The target is a DUF1819 family protein from Carnobacteriaceae.

Target sequence: MKKNEYSADLVNKGFWFTEFKKTIELYQAGKTSKEIRKMQEEENVYLAPSPDTGKRMVSTLRKRVECLPPEIVDQFLSFDISTQKMINLLTIMKNNMLFFEFMYEVYREERMLGKKELSDSSLRIFFKNKAQQSEKVASFTDATIKRLLSAYKTFLRESGLLEGSTDHYAANTLDVQLENSIKRSDWEPYYKAIMGVA

Starting nanobody, numbered sequentially along the chain: QVQLVESGGGLVQAGGSLRLSCAASGLTFSTYSVGWFRQAPGKEREFVAAITWGGNTIYADSVKGRFTISRDNSKNTQYLQMNSLKPEDTAVYYCAASSYTAPGLWETLGYWGQGTQVTVSS

Here is the predicted structure of the unmutated complex.
Amino acid sequence: MKKNEYSADLVNKGFWFTEFKKTIELYQAGKTSKEIRKMQEEENVYLAPSPDTGKRMVSTLRKRVECLPPEIVDQFLSFDISTQKMINLLTIMKNNMLFFEFMYEVYREERMLGKKELSDSSLRIFFKNKAQQSEKVASFTDATIKRLLSAYKTFLRESGLLEGSTDHYAANTLDVQLENSIKRSDWEPYYKAIMGVA
Amino acid sequence: QVQLVESGGGLVQAGGSLRLSCAASGLTFSTYSVGWFRQAPGKEREFVAAITWGGNTIYADSVKGRFTISRDNSKNTQYLQMNSLKPEDTAVYYCAASSYTAPGLWETLGYWGQGTQVTVSS
Repeated sequence: MKKNEYSADLVNKGFWFTEFKKTIELYQAGKTSKEIRKMQEEENVYLAPSPDTGKRMVSTLRKRVECLPPEIVDQFLSFDISTQKMINLLTIMKNNMLFFEFMYEVYREERMLGKKELSDSSLRIFFKNKAQQSEKVASFTDATIKRLLSAYKTFLRESGLLEGSTDHYAANTLDVQLENSIKRSDWEPYYKAIMGVA
Repeated sequence: QVQLVESGGGLVQAGGSLRLSCAASGLTFSTYSVGWFRQAPGKEREFVAAITWGGNTIYADSVKGRFTISRDNSKNTQYLQMNSLKPEDTAVYYCAASSYTAPGLWETLGYWGQGTQVTVSS
């Protein structure tokens, strides 16, 4: 497995919350990943705008759901929408090391320092620093970096960590049941990232 | 060294009934969600029925009203009662168990038996 390999894959992967929730519903009804792939190919169950996007949705959403511990998946539909969106964000971090490190090293730190908004310069400095540590990140074009900035901001807005369509940090509170579930697992670093704590 | 062993398969005429059993060793069924999948020749394995460790039951649409899943925790065994059998029910039936209640996740996150053949003749 290449869990620690950096990638720019998020330029082609949306937040896809509606589809993430649908995937969990399908698994709870007993549909296997192969059946869901067939449903997407034959019926466009995710309502994807193109066949290529539909293929990416199938594979991506499978990985997001499969990385969750059973107590989170089992309770998912009983959480409110904001908590469900936060769980989706947690799975994106779990499946993308570069995005997780942005959340842990930049977002978390800025929230601890009381900064009020996410600046483009903070994002660009992050990618420049990672390029010094990784030949893969150093190979990213300027166009790729711009798309990653946009994707990262979209994920923060869709999960409720930025206000509306702005770059202003939003207040964040976490469901107590979700919090208890992630403190006793390998999820603690992701918890610290979203909560902005040491 | 988890083992799930199915029994009770065989040949039956359409309209008939069979009861499948699955005994477990190396895990305690009462703390797991348990269930059945089936695979007909040339088709993908599909979900049939499950009972969660909390006691909720889930059935595929194709078997609702005809199949009943149950378990006997004292025997570490689960059962599938199959009534009003149709030729379309012909398949190898697999016992499965998982920490996850969502049966669609069990292929990669579950334990599996080796299967028992059910053949429904017209």

Every structure and binding outcome here is a computed prediction, and none has been measured.

## Round 1: Y100→N/G104→K/L105→I

Per the model, Y100→N/G104→K/L105→I probably lowers affinity sharply. In the starting design's CDR3 loop, Y100 hydrogen-bonds to the target's L68 backbone and lies against its P69, P70 and V73. Binder G104 makes a backbone-to-backbone hydrogen bond with target Y27, while binder L105 touches target Y27 and V65. The variant cannot be placed reliably, and no single swap can be blamed.

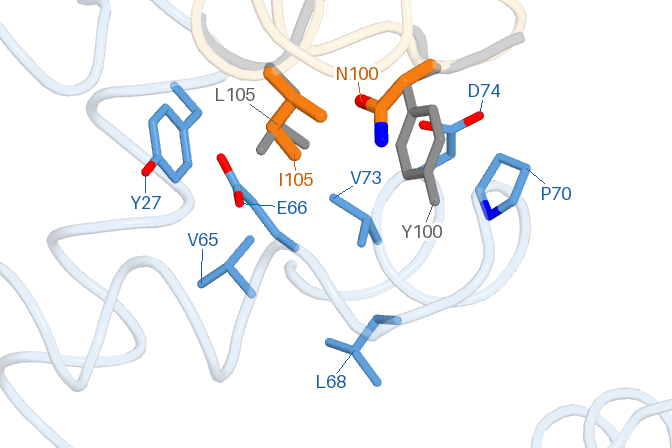
Y100→N and L105→I are overlaid on the earlier pose near target Y27, V65, L68 and P70, with old side chains gray, new ones orange and target residues blue. In every panel, a dashed line is a polar contact in that particular model; a bond that most other predictions lack is treated as absent in the text.

## Round 2: W53→R

Predicted affinity for the W53→R variant goes up. The CDR2 tryptophan has no lasting contact with the target, whereas arginine forms a salt bridge with target D74. A flexible, polar side chain plausibly suits this acidic neighbor better than a bulky ring does. The variant becomes the incumbent.

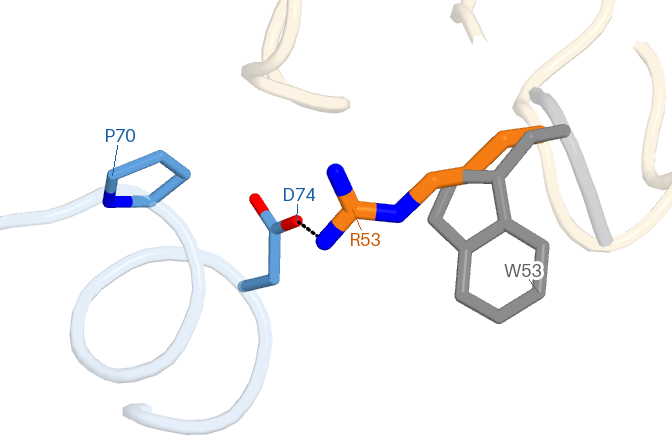
W53→R is shown with target P70 and D74.

## Round 3: A102→G

All told, the A102→G variant is expected to bind much more weakly. Binder A102 rests against target Y27 and Q28, and with glycine the model finds no dependable binding arrangement. Losing the methyl group may both empty a snug space and loosen CDR3.

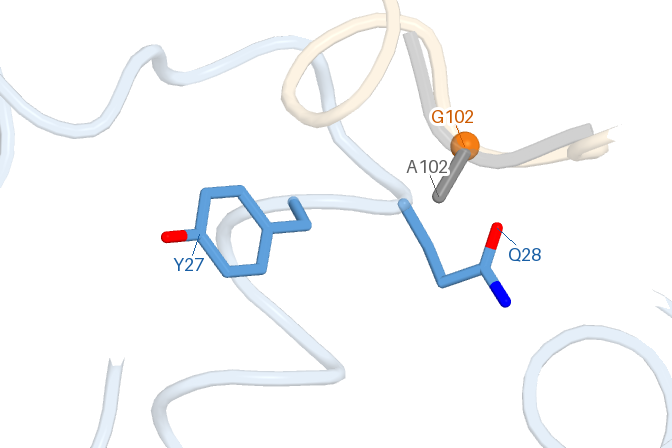
A102→G is shown with target Y27 and Q28.

## Round 4: R53→N

Per the model, R53→N probably leaves affinity about where it is. Asparagine gives up the salt bridge to target D74 and forms no persistent contact instead. The gain in round 2 may therefore owe as much to removing tryptophan as to adding charge. The incumbent keeps R53.

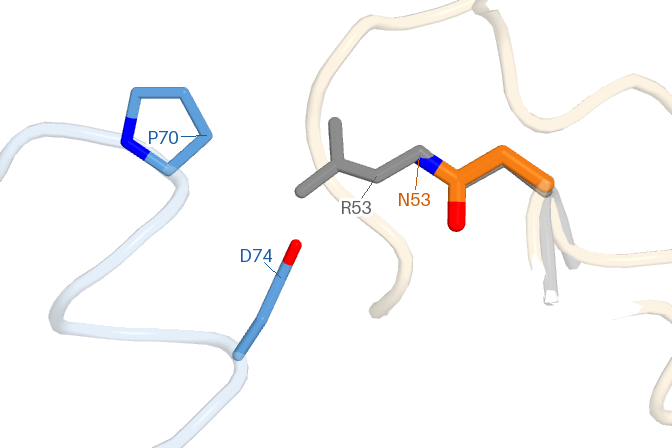
R53→N is shown with target P70 and D74.

## Round 5: L105→W

Predicted affinity for the L105→W variant falls steeply. Leucine makes hydrophobic contact with target Y27 and V65, but tryptophan leaves the binder's placement uncertain. Both side chains are hydrophobic, so the likely difficulty is fitting the larger, rigid ring.

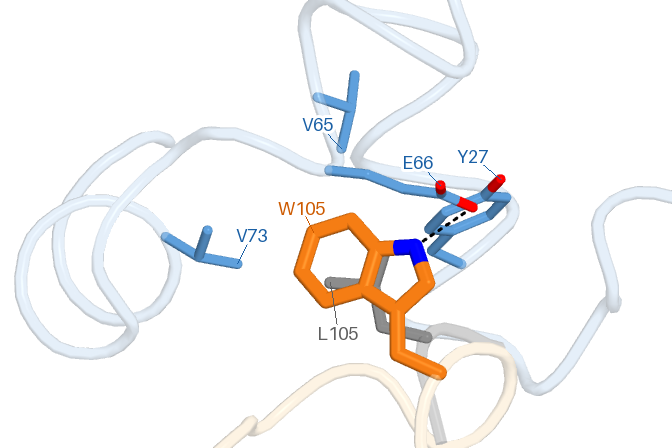
L105→W is shown with target Y27, V65, E66 and V73.

## Round 6: Y100→L/L105→Y/T108→S

All told, the Y100→L/L105→Y/T108→S variant is predicted to bind far more weakly. The swaps remove the ring beside target P69 and P70, add one beside target Y27 and V65, and trim the threonine that hydrogen-bonds to target E66. No trustworthy complex emerges, and the three effects cannot be separated.

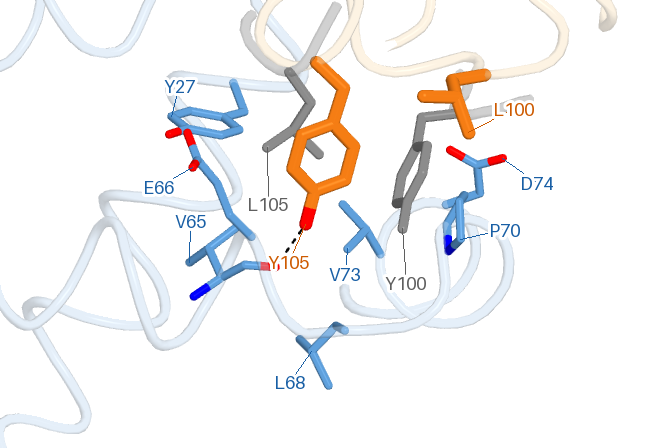
L105→Y and Y100→L are shown with target Y27, V65, L68, P70 and V73.

## Round 7: E107→P

Per the model, E107→P probably boosts affinity. The CDR3 glutamate forms a salt bridge with target K34, while proline sits against target T32 instead. An exposed salt bridge is often worth little, and proline may help by holding the loop in a suitable shape. This variant, with R53 and P107, is the new incumbent.

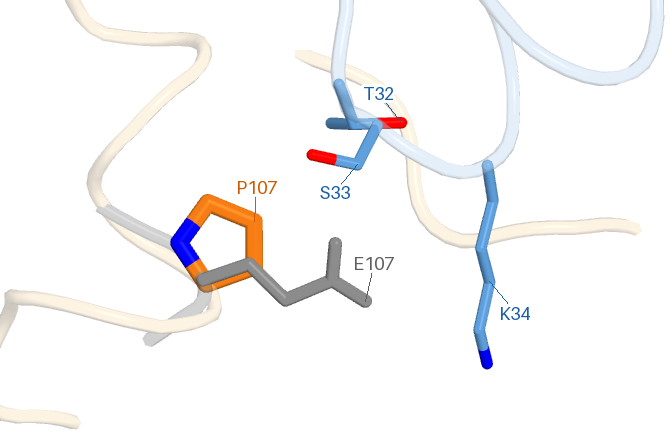
E107→P is shown with target T32, S33 and K34.

## Round 8: G104→N

Predicted affinity for the G104→N variant drops a long way. Glycine brings the binder's backbone close enough to hydrogen-bond with that of target Y27, and the asparagine variant has no convincing placement. A side chain may crowd this approach, or the loop may need backbone angles that glycine adopts most easily.

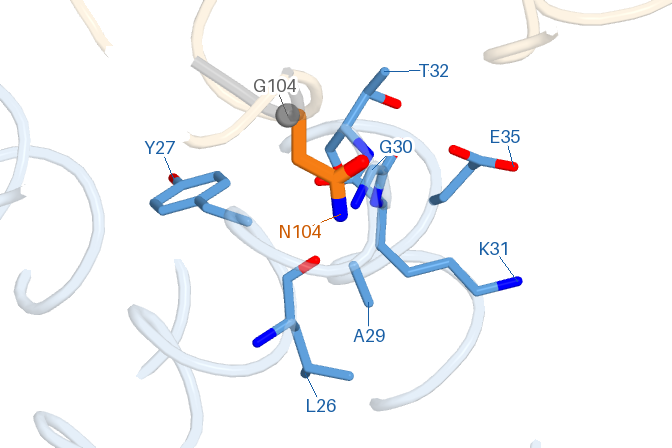
G104→N is overlaid on the earlier pose near target Y27, G30, K31 and T32.

## Round 9: P103→A

All told, the P103→A variant is expected to bind more weakly. Proline lies against target Q28 and G30. Alanine loses both contacts, though its backbone gains a hydrogen bond with the backbone of target Y27. That bond apparently does not replace the fit or stiffness of the proline ring.

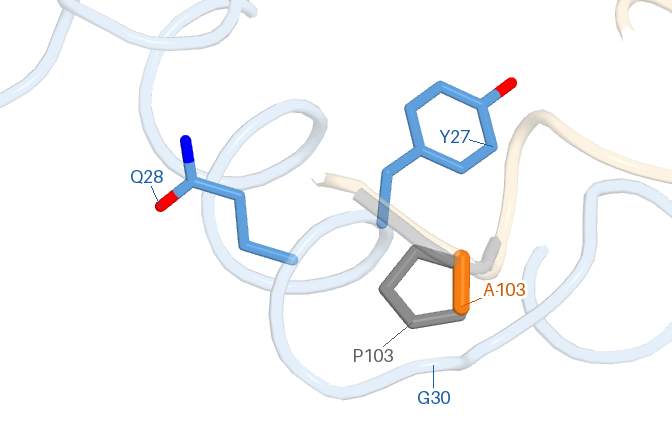
P103→A is shown with target Y27, Q28 and G30.

## Round 10: I58→N/S99→K/P103→V

Per the model, I58→N/S99→K/P103→V probably lowers affinity greatly. In CDR2, position 58 loses a glancing contact with target Q28. In CDR3, K99 touches target P70 as serine does, and V103 keeps target G30 but loses Q28. Losing proline may contribute, as in round 9, but the other swaps could matter too.

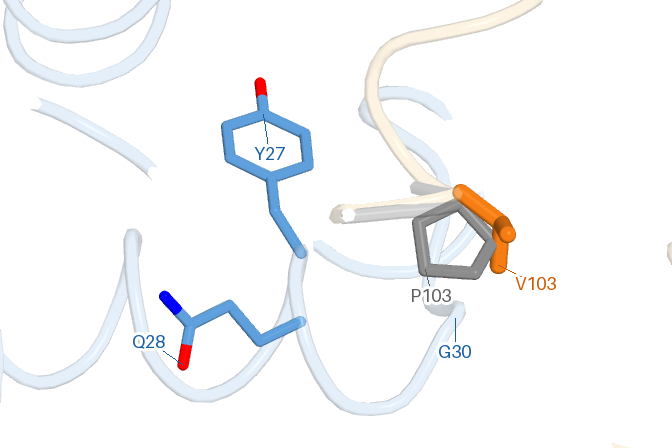
P103→V is shown with target Y27, Q28 and G30.

## Round 11: Y100→I

Predicted affinity for the Y100→I variant goes far down. Isoleucine still touches target P70 and V73, but loses P69 and the hydrogen bond to the L68 backbone. Binder S99 also parts from target P70, and binder L109 from target E66. Tyrosine's broad ring and hydroxyl thus seem to help seat the whole loop.

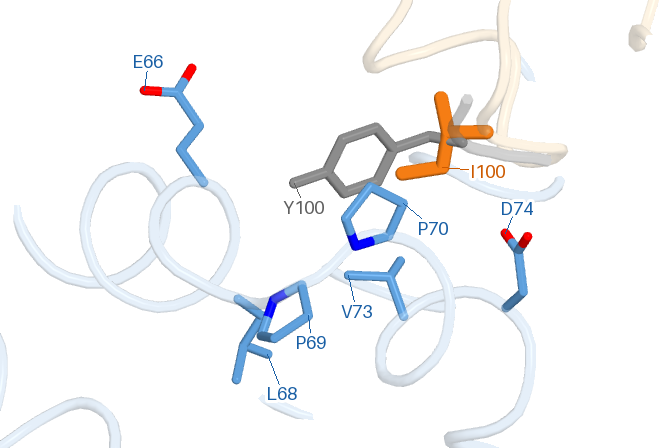
Y100→I is shown with target L68, P69, P70 and V73.

## Round 12: G104→V

All told, the G104→V variant is predicted to bind much more weakly. With valine replacing the glycine that bonds to the target's Y27 backbone, the complex cannot be modelled with confidence. Polar asparagine and nonpolar valine fare alike, suggesting that any side chain is a burden here.

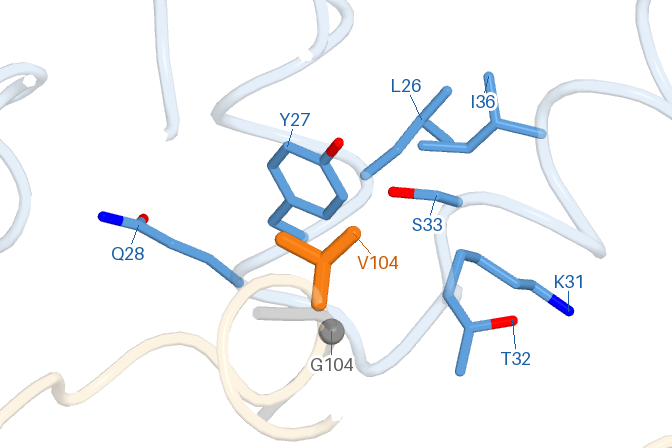
G104→V is overlaid on the earlier pose near target L26, Y27, K31 and T32.

## Round 13: Y32→L/T101→N/T108→S

Per the model, Y32→L/T101→N/T108→S probably raises affinity. Binder position 32, in CDR1, makes no regular target contact either way. N101 still touches target D74 and bonds to it through the binder's backbone, but lacks threonine's side-chain hydrogen bond. S108 keeps the hydrogen bonds that T108 makes to target R62 and E66 in the incumbent, while no longer pressing against E66. These contacts do not explain the gain, and no one swap can take the credit. All three join the incumbent.

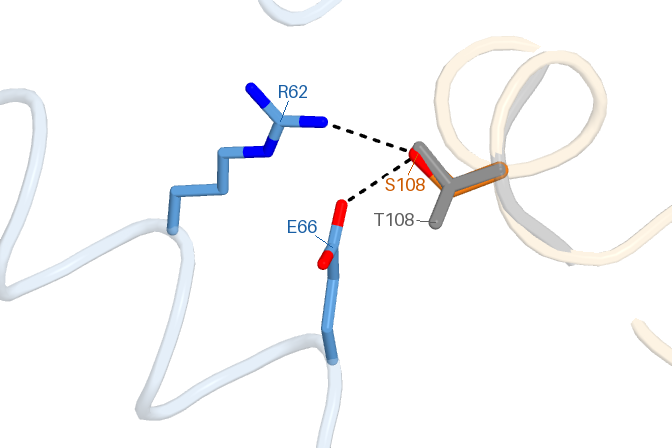
T108→S is shown with target R62 and E66.

## Round 14: P107→R

Predicted affinity for the P107→R variant goes down. Arginine loses proline's contact with target T32 and finds no stable partner. Since glutamate also trails proline, compactness or rigidity may count for more here than either charge.

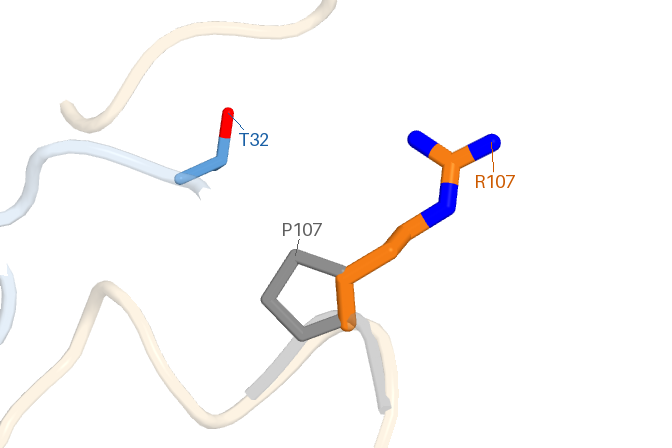
P107→R is shown with target T32.

## Round 15: R53→Y

All told, the R53→Y variant is expected to bind more weakly. Tyrosine touches target D74 and hydrogen-bonds to it, replacing the salt bridge. Both tyrosine and tryptophan trail arginine, while asparagine roughly matches it, hinting that aromatic bulk is unwelcome here.

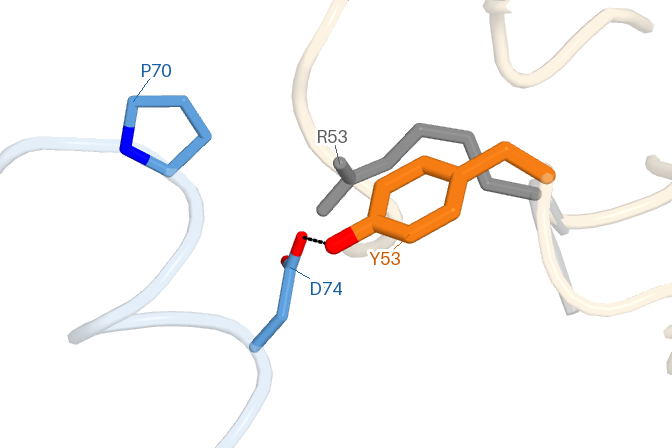
R53→Y is shown with target P70 and D74.

## Round 16: P103→Y

Per the model, P103→Y probably reduces affinity severely. Tyrosine touches target A29 and G30 and hydrogen-bonds to the A29 backbone, but loses Q28. Binder A102 gains a backbone hydrogen bond to target D74, while framework residue F47 loses target G30. These changes suggest that the large ring shifts the binder into a poorer fit, despite the new bonds.

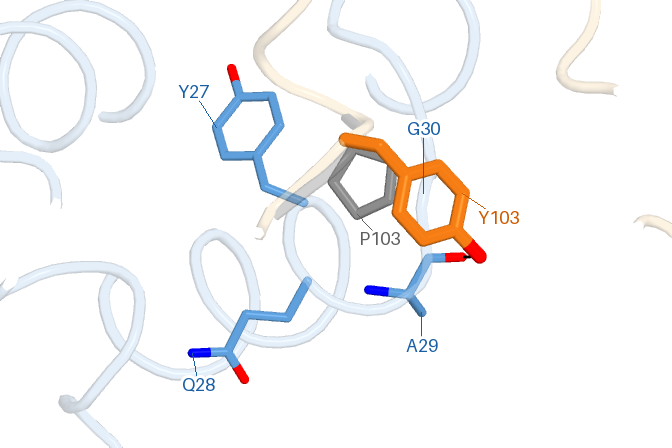
P103→Y is shown with target Y27, Q28, A29 and G30.

## What the predictions favor

The best design is the incumbent from round 13, carrying Y32→L/W53→R/T101→N/E107→P/T108→S. Its interface is modelled with confidence, and its predicted binding is far stronger than that of the starting design.

Final sequence: QVQLVESGGGLVQAGGSLRLSCAASGLTFSTLSVGWFRQAPGKEREFVAAITRGGNTIYADSVKGRFTISRDNSKNTQYLQMNSLKPEDTAVYYCAASSYNAPGLWPSLGYWGQGTQVTVSS

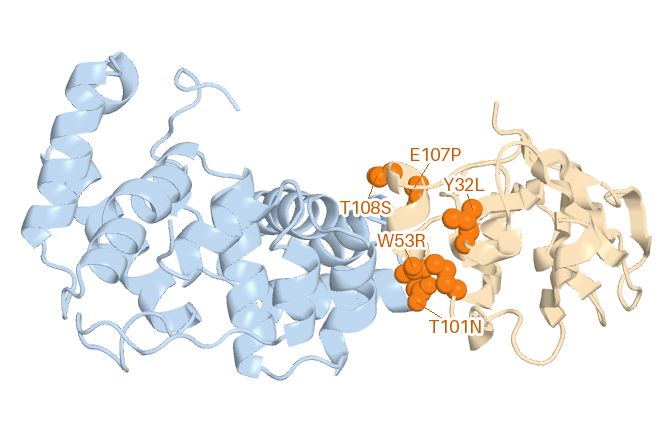
The final complex has the target in pale blue, the binder in pale orange and the side chains that differ from the start as orange spheres.

The predictions favor a closely fitted CDR3. Binder position 100 wants tyrosine, which covers target P69, P70 and V73 and bonds to the L68 backbone. Along target Y27, Q28 and G30, the binder does best with small A102, rigid P103 and side-chain-free G104, followed by L105, a medium-sized hydrophobic residue against target Y27 and V65.

Around this core, the model favors binder P107 against target T32 and accommodates a small hydroxyl side chain at binder position 108 for target R62 and E66. Target D74 takes a backbone hydrogen bond from binder position 101 and a salt bridge from binder R53, although asparagine at 53 does about as well.

In the binder, the predictions argue against aromatic bulk at 53, 103 and 105, isoleucine at 100, glycine at 102, a side chain at 104, and giving up either proline. An added hydrogen bond is no assurance of better predicted binding when the loop's fit suffers.